# Shaping a nanobody for a beta flower protein

How does a binder hold a surface that offers little charge to pair with? This site on a bacterial 4-fold beta flower domain-containing protein combines a strand, whose backbone can form hydrogen bonds, with a loop rich in glycine, proline and tyrosine. A nanobody has to accommodate both polar backbone groups and nonpolar rings. All structures and binding outcomes here are computed predictions, not measurements.

Target sequence: MTIVHNLFDSSGEWIAFRIGKNIYNSDADWIGWLPWDDNDVVTTDGEYLGTITNENRLYYFSSKPYRGYPGYPGYPGYPGYPGYPGFAGYSPLPFGAEDVILPKPE

Starting nanobody: EVQLVESGGGVVQPGGSLRLSCAASGFTIGNNAMYWYRQAAGIERELIASILFFGKTRYVDSVKGRFTISRDNSENTMYLQMNSLRAEDTGLYYCAAAVLRSIAEQLIYWGQGTLVTVSS

A model of the two together, with the target as the first chain:
């Protein structure tokens, strides 16, 4: 059994999901991870991608400081496809945030 | 306790047919999205067929027209009918079920797999 935590943009569109510390786009490509035991997500290259907000939104906060290179965790393997979870509905962006721009896989 | 148990794998000649079964227990398959994956040696698992809400089906191009996914809710079982089998179809075939607990959280249940070998 795999537990999947869904992530949405401000429009309510499903854009990503998390399994453990790993982040995948909606096609199940590995695009990032959580290196610091908080909600800040980096790309596989260690660049700030966004922050998990309100449990299930993924937003980019322009005020985030550079936190150093967190290392490379290694490819975690194919996670399985969880299926489309539905539409989460519109939620206004927090102050200082914008929707993430997801990296292209490989 | 949720379980998915695949059966129906075996050895078949090219051009032959097999029907795989995925028997579910511990949940009702009716409305859940369910999937067939295959995994050839040395390759990652590949999603090959899906059956979604309201019975909509999807297939990867390499199996379209040859494979048919279906389910029988009275038997709580999903099937994969495989026709016109080719050597490249050889692999371990898994079923999976996606169970939506909320908009924020999903579960994926996996079977153990059934082996299909296509060889002359």
């Amino acid at each position: 059994m795999t537990i999947v935590h869904n992530l949405f943009d401000s429009s309510g569109e499903w854009i990503a999901f998390r399994i453990g510390k790993n982040i995948y786009n909606s096609d199940a490509d590995w695009i990032g991870w959580l290196p610091w035991d908080d909600n800040d997500v980096v790309t596989t290259d260690g660049e700030y991608l966004g922050t998990i907000t309100n449990e299930n939104r993924l937003y980019y906060f322009s005020s985030k400081p550079y936190r150093g290179y967190p290392g490379y965790p290694g490819y975690p393997g194919y996670p399985g496809y969880p299926g489309y979870p539905g539409f989460a509905g519109y939620s206004p962006l927090p102050f200082g945030a914008e929707d993430v721009i997801l990296p292209k896989p490989e | 306790e949720v379980q998915l148990v695949e059966s129906g794998g075996g050895v078949v000649q090219p051009g032959g047919s097999l029907r795989l079964s995925c028997a579910a227990s511990g949940f009702t398959i009716g409305n859940n999205a369910m999937y067939w994956y295959r995994q050839a040696a040395g390759i990652e698992r590949e999603l090959i067929a899906s059956i979604l809400f309201f019975g909509k089906t999807r297939y990867v191009d390499s199996v379209k027209g040859r494979f048919t996914i279906s389910r029988d809710n009275s038997e709580n079982t999903m099937y994969l009918q495989m026709n016109s089998l080719r050597a490249e179809d050889t692999g371990l075939y898994y079923c999976a079920a996606a169970v939506l607990r909320s908009i924020a959280e999903q579960l994926i249940y996996w079977g153990q797999g059934t082996l299909v070998t296509v060889s002359s």

Residues are numbered sequentially along each chain, not by an antibody scheme, and every mutation is in the binder. Initially, the binder's third variable loop, CDR3, pairs its backbone with target Thr2, Val4 and Asn6, while CDR1 and framework residues meet the target's tyrosines. Each candidate is made from, and compared with, the working design, meaning the best one so far.

## p.Gln106Tyr and p.Leu107Val

In CDR3, Gln106 hydrogen-bonds to target Val4, Asn6 and Gly83, and Leu107 rests against target Met1 and Ile3. What happens with tyrosine and valine in their places?

Prediction: The pair is predicted to be deleterious and is discarded. Tyr106 adds bonds to the target loop's backbone but loses the one to Asn6, while Val107 leaves target Ile3. Binder Tyr109 and Trp110 also lose contacts, so losses along the strand may outweigh gains on the loop.

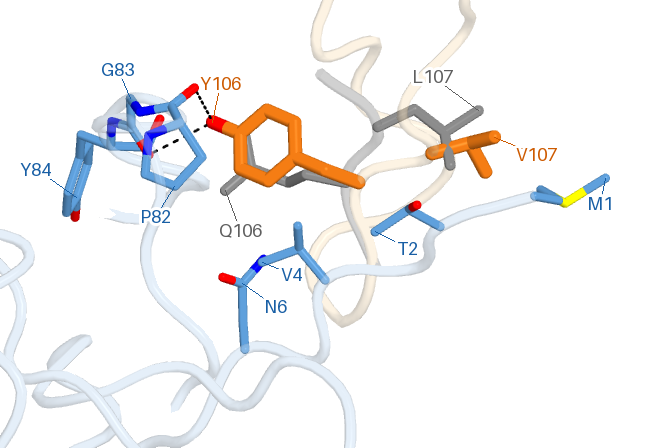
Mutations p.Gln106Tyr and p.Leu107Val, with old side chains gray, new ones orange, and target residues including Met1, Asn6 and Pro82 blue. Throughout, dashed lines are the polar contacts of just the one model drawn; a bond that most other predictions lack is treated as absent in the text.

## p.Ala104Arg and p.Glu105Gly

Binder Ala104 pairs its backbone with target Asn6, and its CDR3 neighbor Glu105 touches target Ile3. How do arginine and glycine fare here?

Prediction: Together they are predicted to be strongly deleterious, and the starting design stays. No reliable bound arrangement emerges. A bulky charge beside a flexible glycine might disrupt strand pairing, but neither mutation is isolated.

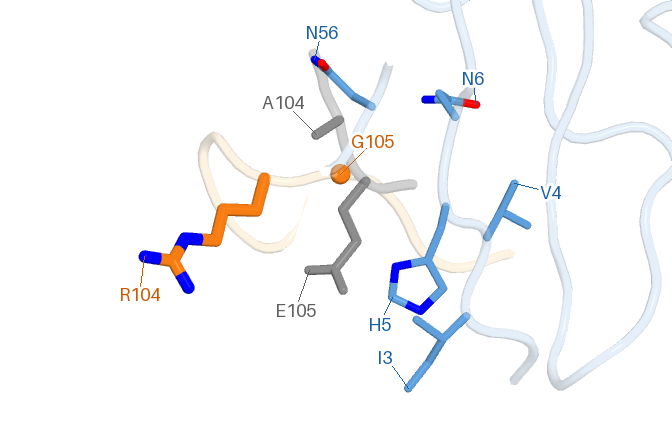
Mutations p.Ala104Arg and p.Glu105Gly, overlaid on the earlier design's pose near target Ile3, Asn6 and Asn56.

## p.Glu105Ile and p.Leu107Val

Binder Glu105 and Leu107 both contact target Ile3, with the leucine also reaching target Met1. What follows from isoleucine and valine, respectively?

Prediction: This candidate is predicted to be beneficial and becomes the working design. Ile105 only grazes the strand and Val107 keeps target Met1, while binder Glu44 and Ile108 gain contacts with target Tyr78 and Gly80. Both new side chains branch at the beta carbon, which may favor an extended CDR3, though their separate contributions are unknown.

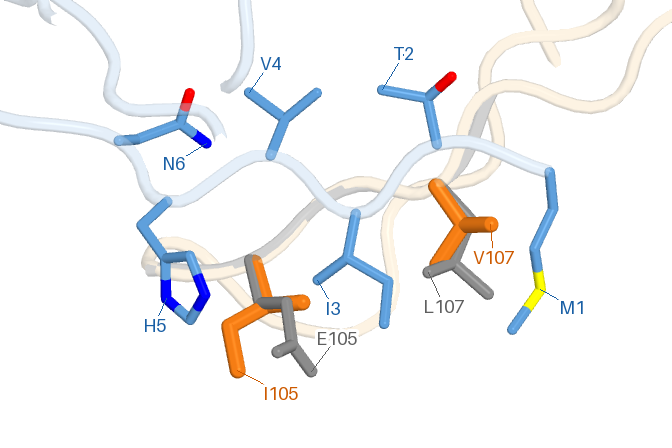
Mutations p.Glu105Ile and p.Leu107Val beside target Met1 through Asn6.

## p.Ile103Pro and p.Gln106Arg

In CDR3, Ile103 nestles against target Phe8, Gly86, Phe87 and Ala88, while Gln106 bridges target Asn6 and the loop. What do proline at 103 and arginine at 106 do?

Prediction: The combination is predicted to be strongly deleterious and is dropped. The binder cannot be placed with confidence. Proline lacks a backbone hydrogen-bond donor and arginine brings charge among nonpolar rings, so either could be responsible.

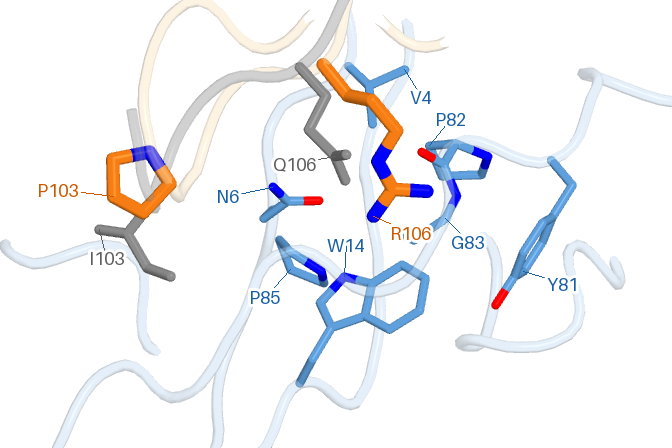
Mutations p.Ile103Pro and p.Gln106Arg, overlaid on the earlier design's pose near target Val4, Asn6 and Pro82.

## p.Gln106Thr

Besides bonding to target Val4, Asn6 and Gly83, binder Gln106 lies against target Pro82 and Pro85. What does the shorter threonine do?

Prediction: Threonine is predicted to be beneficial and is carried forward. It retains target Val4, Asn6 and Pro82 but gives up Gly83 and Pro85. The contacts alone do not explain the gain; a stronger strand preference and less side-chain flexibility might.

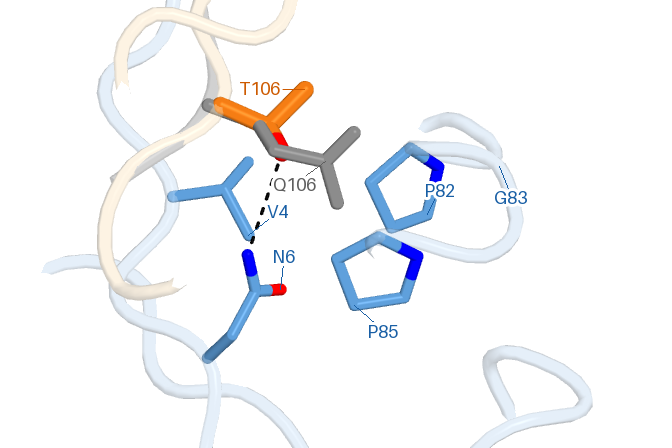
Mutation p.Gln106Thr among target Val4, Asn6, Pro82, Gly83 and Pro85.

## p.Phe54Asp

Phe54, in CDR2, has no consistent contact with the target. What comes of exchanging its ring for a negatively charged aspartate?

Prediction: The exchange is predicted to be deleterious, so Phe54 remains. Aspartate finds no steady partner either. Elsewhere, binder Val107 gains target Ile3 and binder Glu44 loses target Tyr78, which leaves the cause unclear.

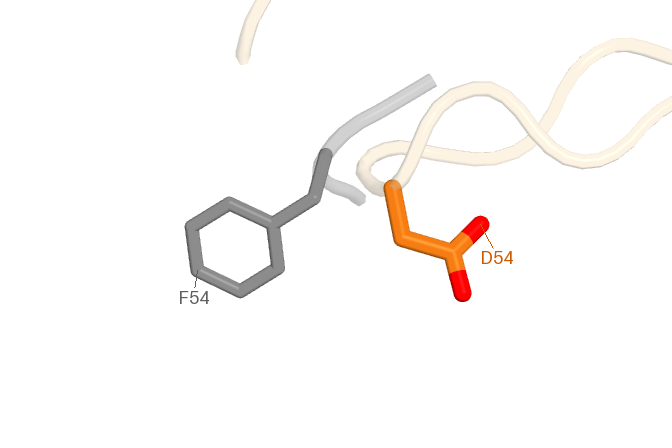
Mutation p.Phe54Asp, with no target residue near enough to draw.

## p.Thr106Trp

Binder Thr106 bonds to target Val4 and Asn6 and touches Pro82. How does tryptophan compare?

Prediction: It is predicted to be deleterious and is not kept. Trp106 preserves the backbone pairing but trades the bond to target Asn6 for one to Gly83, and binder Tyr37 loses target Tyr78 and Tyr81. The double ring may be too large to sit comfortably between strand and loop.

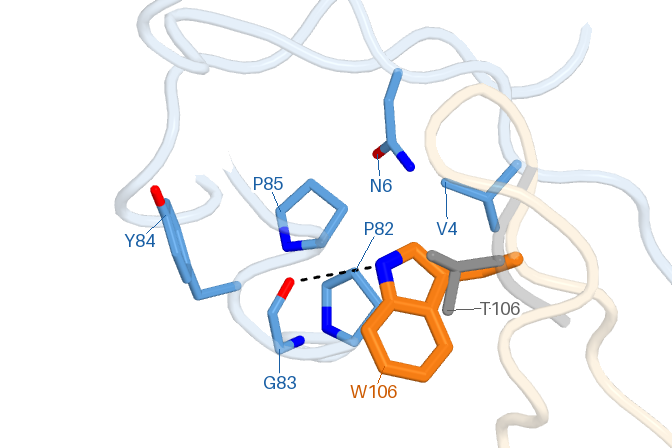
Mutation p.Thr106Trp with target Val4, Asn6 and Pro82 through Pro85.

## p.Ile105Val

In the working design, Ile105 leans on target His5. What is the effect of trimming it by one carbon to valine?

Prediction: The trim is predicted to be neutral, and isoleucine stays. Val105 only brushes the target strand, suggesting that close contact with its His5 matters little.

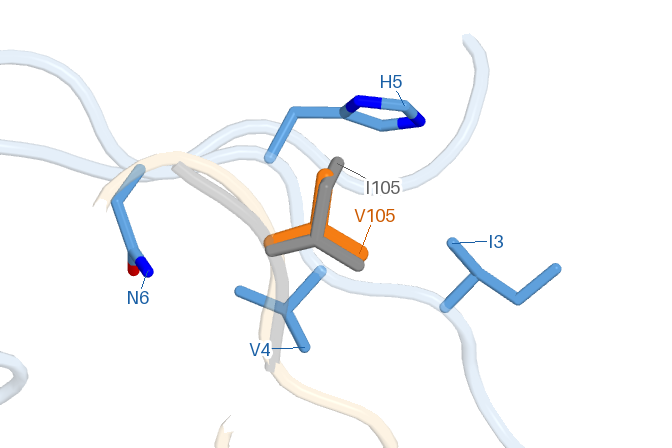
Mutation p.Ile105Val alongside target Ile3 through Asn6.

## p.Thr106Phe

Binder Thr106 sits by target Val4 and Pro82 and bonds to Asn6. What if phenylalanine, whose ring has no polar group, replaces it?

Prediction: This mutation is predicted to be neutral, leaving threonine in place. Phe106 keeps the backbone pairing and spreads over target Val4, Asn6, Pro82, Gly83 and Pro85, perhaps offsetting the lost Asn6 bond. Binder Tyr37 loses the same contacts as with tryptophan, so that loss alone is unlikely to explain tryptophan's penalty.

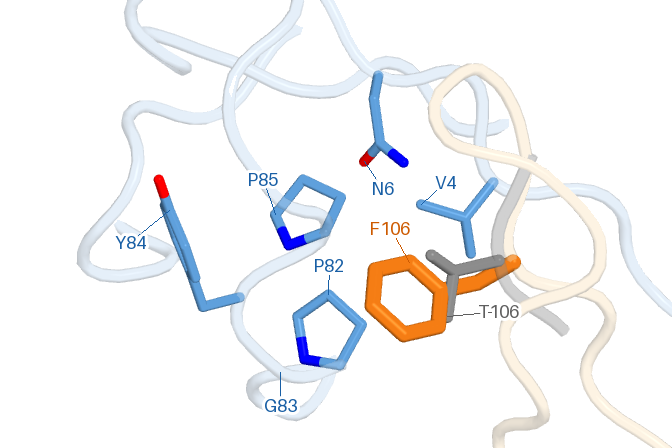
Mutation p.Thr106Phe with target Val4, Asn6 and Pro82 through Pro85.

## p.Ala104Val

Binder Ala104 meets target Asn6 through its backbone. Does a larger, branched valine change anything?

Prediction: Valine is predicted to be neutral and is not adopted. It adds another backbone-mediated bond to target Asn6 and touches target Asn56. There appears to be room here, with little reward for filling it.

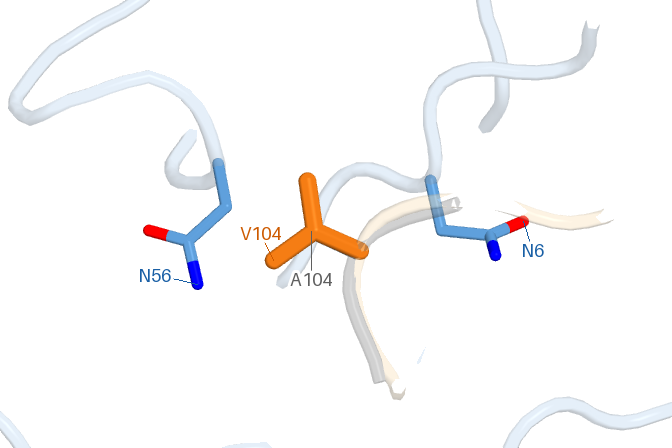
Mutation p.Ala104Val near target Asn6 and Asn56.

## p.Ala33Val and p.Leu52Thr

Neither Ala33 in CDR1 nor Leu52 in CDR2 steadily touches the target. What happens when they become valine and threonine?

Prediction: The pair is predicted to be neutral, and the working design stands. Val33 reaches target Tyr81, while Thr52 stays unengaged. Binder Tyr35 gains a bond to the target Tyr81 backbone as binder Tyr37 loses one, which may amount to an even trade.

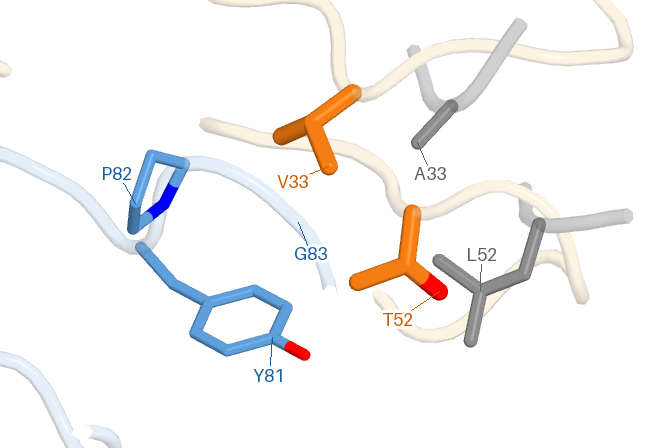
Mutations p.Ala33Val and p.Leu52Thr with target Tyr81, Pro82 and Gly83.

## p.Ala98Ser and p.Ile105Asn

In CDR3, Ala98 contacts target Pro82 and Ile105 contacts target His5. How do polar serine and asparagine fare?

Prediction: They are predicted to be neutral together and are set aside. Ser98 bonds to the backbone of target Tyr81 and Pro82, and Asn105 to target His5. These bonds may merely repay the cost of taking polar groups out of water.

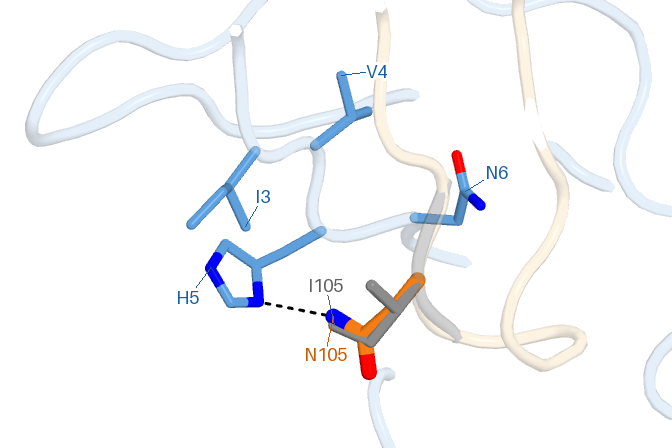
Mutation p.Ile105Asn beside target Ile3 through Asn6.

## p.Tyr35Ala and p.Ile103Ser

Tyr35 in CDR1 lies against target Tyr81, and Ile103 in CDR3 against target Phe8 and Gly86 through Ala88. What results from shrinking them to alanine and serine?

Prediction: This candidate is predicted to be strongly deleterious and is rejected. Ala35 has no lasting contact, Ser103 scarcely reaches target Phe8, and binder Tyr37 and Glu44 lose hydrogen bonds. Lost nonpolar packing is the likely cause, though it cannot be divided between the two sites.

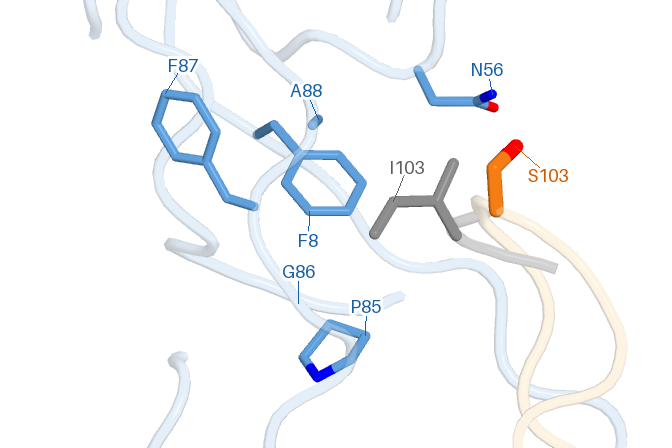
Mutation p.Ile103Ser with target Phe8, Asn56 and Pro85 through Ala88.

## p.Asn32Ser and p.Ile105Glu

Asn32 in CDR1 lacks a steady partner, while binder Ile105 touches target His5. What does serine at 32 do alongside a return to glutamate at 105?

Prediction: The effect is predicted to be neutral, and neither mutation is retained. Ser32 remains unengaged and Glu105 rests on target Ile3 again. Position 105 seems tolerant, which cautions against crediting isoleucine alone for the earlier paired gain.

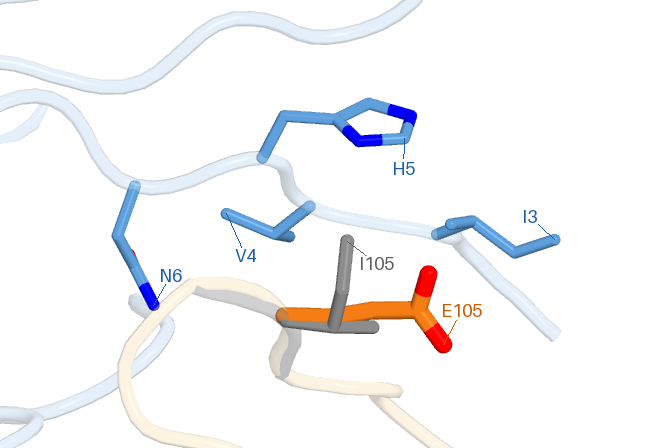
Mutation p.Ile105Glu next to target Ile3 through Asn6.

## p.Ala33Val and p.Arg58Tyr

Binder Ala33 and the CDR2 residue Arg58 both lack consistent target contacts. How does a candidate with valine and tyrosine compare?

Prediction: It is predicted to be beneficial, and both mutations enter the working design. Tyr58 meets target Tyr78, while Val33 skims the loop. Binder Tyr35 now bonds to the backbone of target Tyr81, and binder Tyr37 switches to that of target Pro79. A less charged, more hydrophobic face may suit this ring-rich loop.

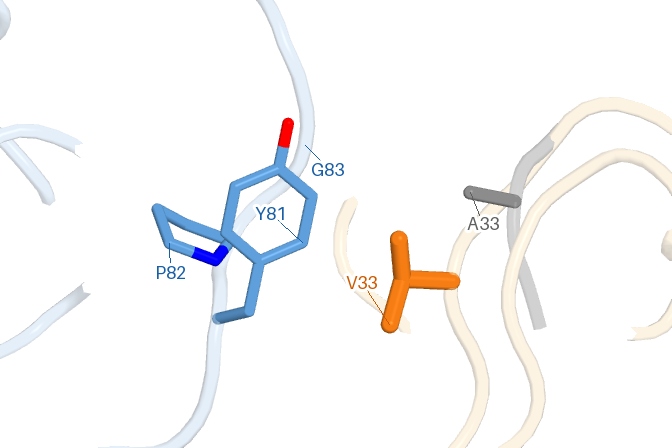
Mutation p.Ala33Val near target Tyr81, Pro82 and Gly83.

## p.Val33Trp and p.Val107Gly

Binder Val33 lightly touches target Tyr81 through Gly83, and binder Val107 covers target Met1 and Ile3. What if the first grows to tryptophan and the second shrinks to glycine?

Prediction: These mutations are predicted to be strongly deleterious, so both valines stay. The binder shifts: Trp33 contacts target Gly83, Gly107 hardly meets the strand, and binder Tyr35, Tyr37 and Leu47 lose loop contacts. Crowding at 33, a slackened strand at 107, or both could account for this.

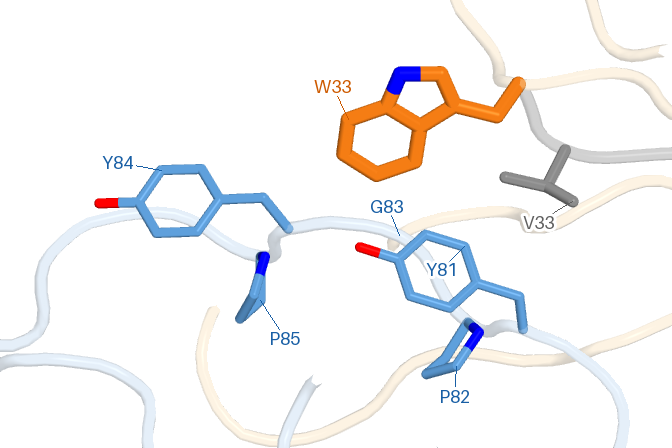
Mutation p.Val33Trp with target Tyr81 through Pro85.

## p.Thr106Ile

Binder Thr106 now both pairs with and leans on target Val4, and bonds to target Asn6. How does isoleucine, similarly branched but nonpolar, fare?

Prediction: Isoleucine is predicted to be neutral, and threonine is retained. Ile106 keeps target Val4 and touches Pro82 but lacks the Asn6 bond. As with phenylalanine, packing by a strand-favoring residue seems able to replace that bond.

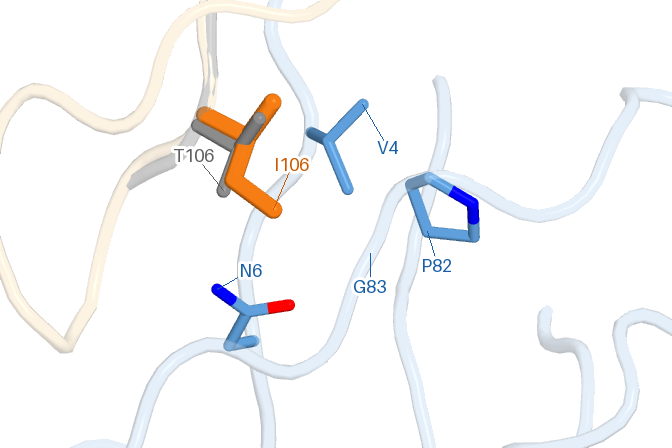
Mutation p.Thr106Ile among target Val4, Asn6, Pro82 and Gly83.

## p.Tyr58Val

Binder Tyr58 sets its ring against target Tyr78. What happens with valine instead?

Prediction: The swap is predicted to be neutral and is not carried forward. Val58 makes no steady target contact, so the ring appears dispensable. The earlier gain may owe more to removing arginine, or to Val33 in that setting.

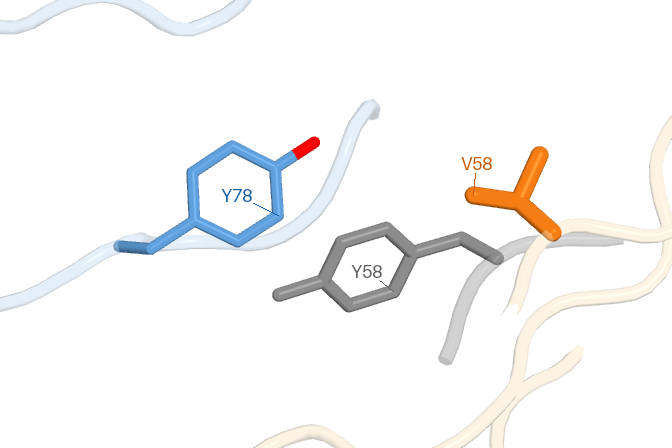
Mutation p.Tyr58Val with target Tyr78.

## p.Tyr58Val and p.Ala98Phe

Binder Tyr58 touches target Tyr78, and binder Ala98 touches target Pro82. What follows when valine at 58 accompanies phenylalanine at 98?

Prediction: The combination is predicted to be strongly deleterious and is discarded. Phe98 still meets target Pro82, but binder Leu52 and Ala104 lose target Tyr81 and Asn56, respectively. Because p.Tyr58Val alone is neutral, phenylalanine is the likely cause, perhaps by wedging into a tight space.

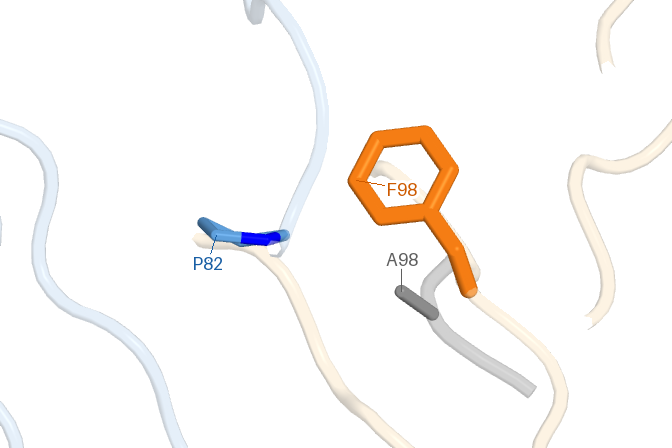
Mutation p.Ala98Phe with target Pro82.

## The resulting design

The best design carries p.Ala33Val, p.Arg58Tyr, p.Glu105Ile, p.Gln106Thr and p.Leu107Val. Together these are predicted to be strongly beneficial relative to the start, and the interface is modelled with confidence.

Final nanobody: EVQLVESGGGVVQPGGSLRLSCAASGFTIGNNVMYWYRQAAGIERELIASILFFGKTYYVDSVKGRFTISRDNSENTMYLQMNSLRAEDTGLYYCAAAVLRSIAITVIYWGQGTLVTVSS

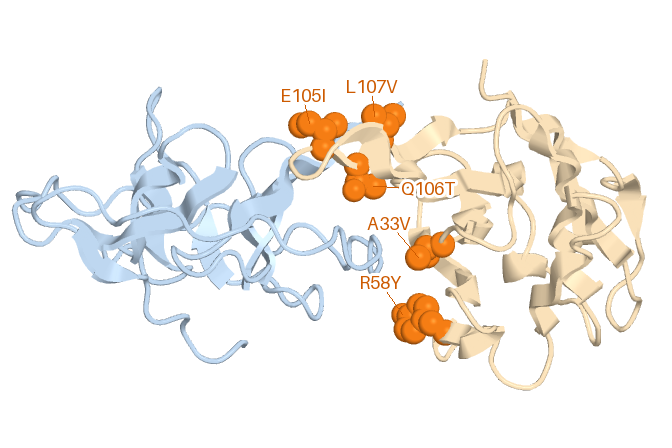
The whole final complex, with the target pale blue, the binder pale orange, and side chains that differ from the start as orange spheres.

## What does this target want from a binder?

The predictions favor an extended CDR3 whose positions 104, 106 and 108 pair their backbones with target Asn6, Val4 and Thr2. Nonpolar side chains flank this pairing: binder Ile103 against target Phe8 and Phe87, and binder Val107 against target Met1 and Ile3. Threonine suits binder position 106, with isoleucine and phenylalanine comparable and glutamine and tryptophan less favorable. Position 104 accepts alanine or valine, and 105 appears to tolerate varied chemistry.

Along the target's loop, the favored design uses binder Tyr35 and Tyr37 to bond to backbone groups. It keeps binder positions 33 and 98 small, has tyrosine or valine at 58, and retains Phe54 despite its lack of contact.

The predictions argue against bulk at binder position 98. From paired mutations only, they also disfavor tryptophan at 33, alanine at 35, proline or serine at 103, and glycine or arginine within the pairing strand. Extra hydrogen bonds and contacts do not by themselves ensure better predicted binding.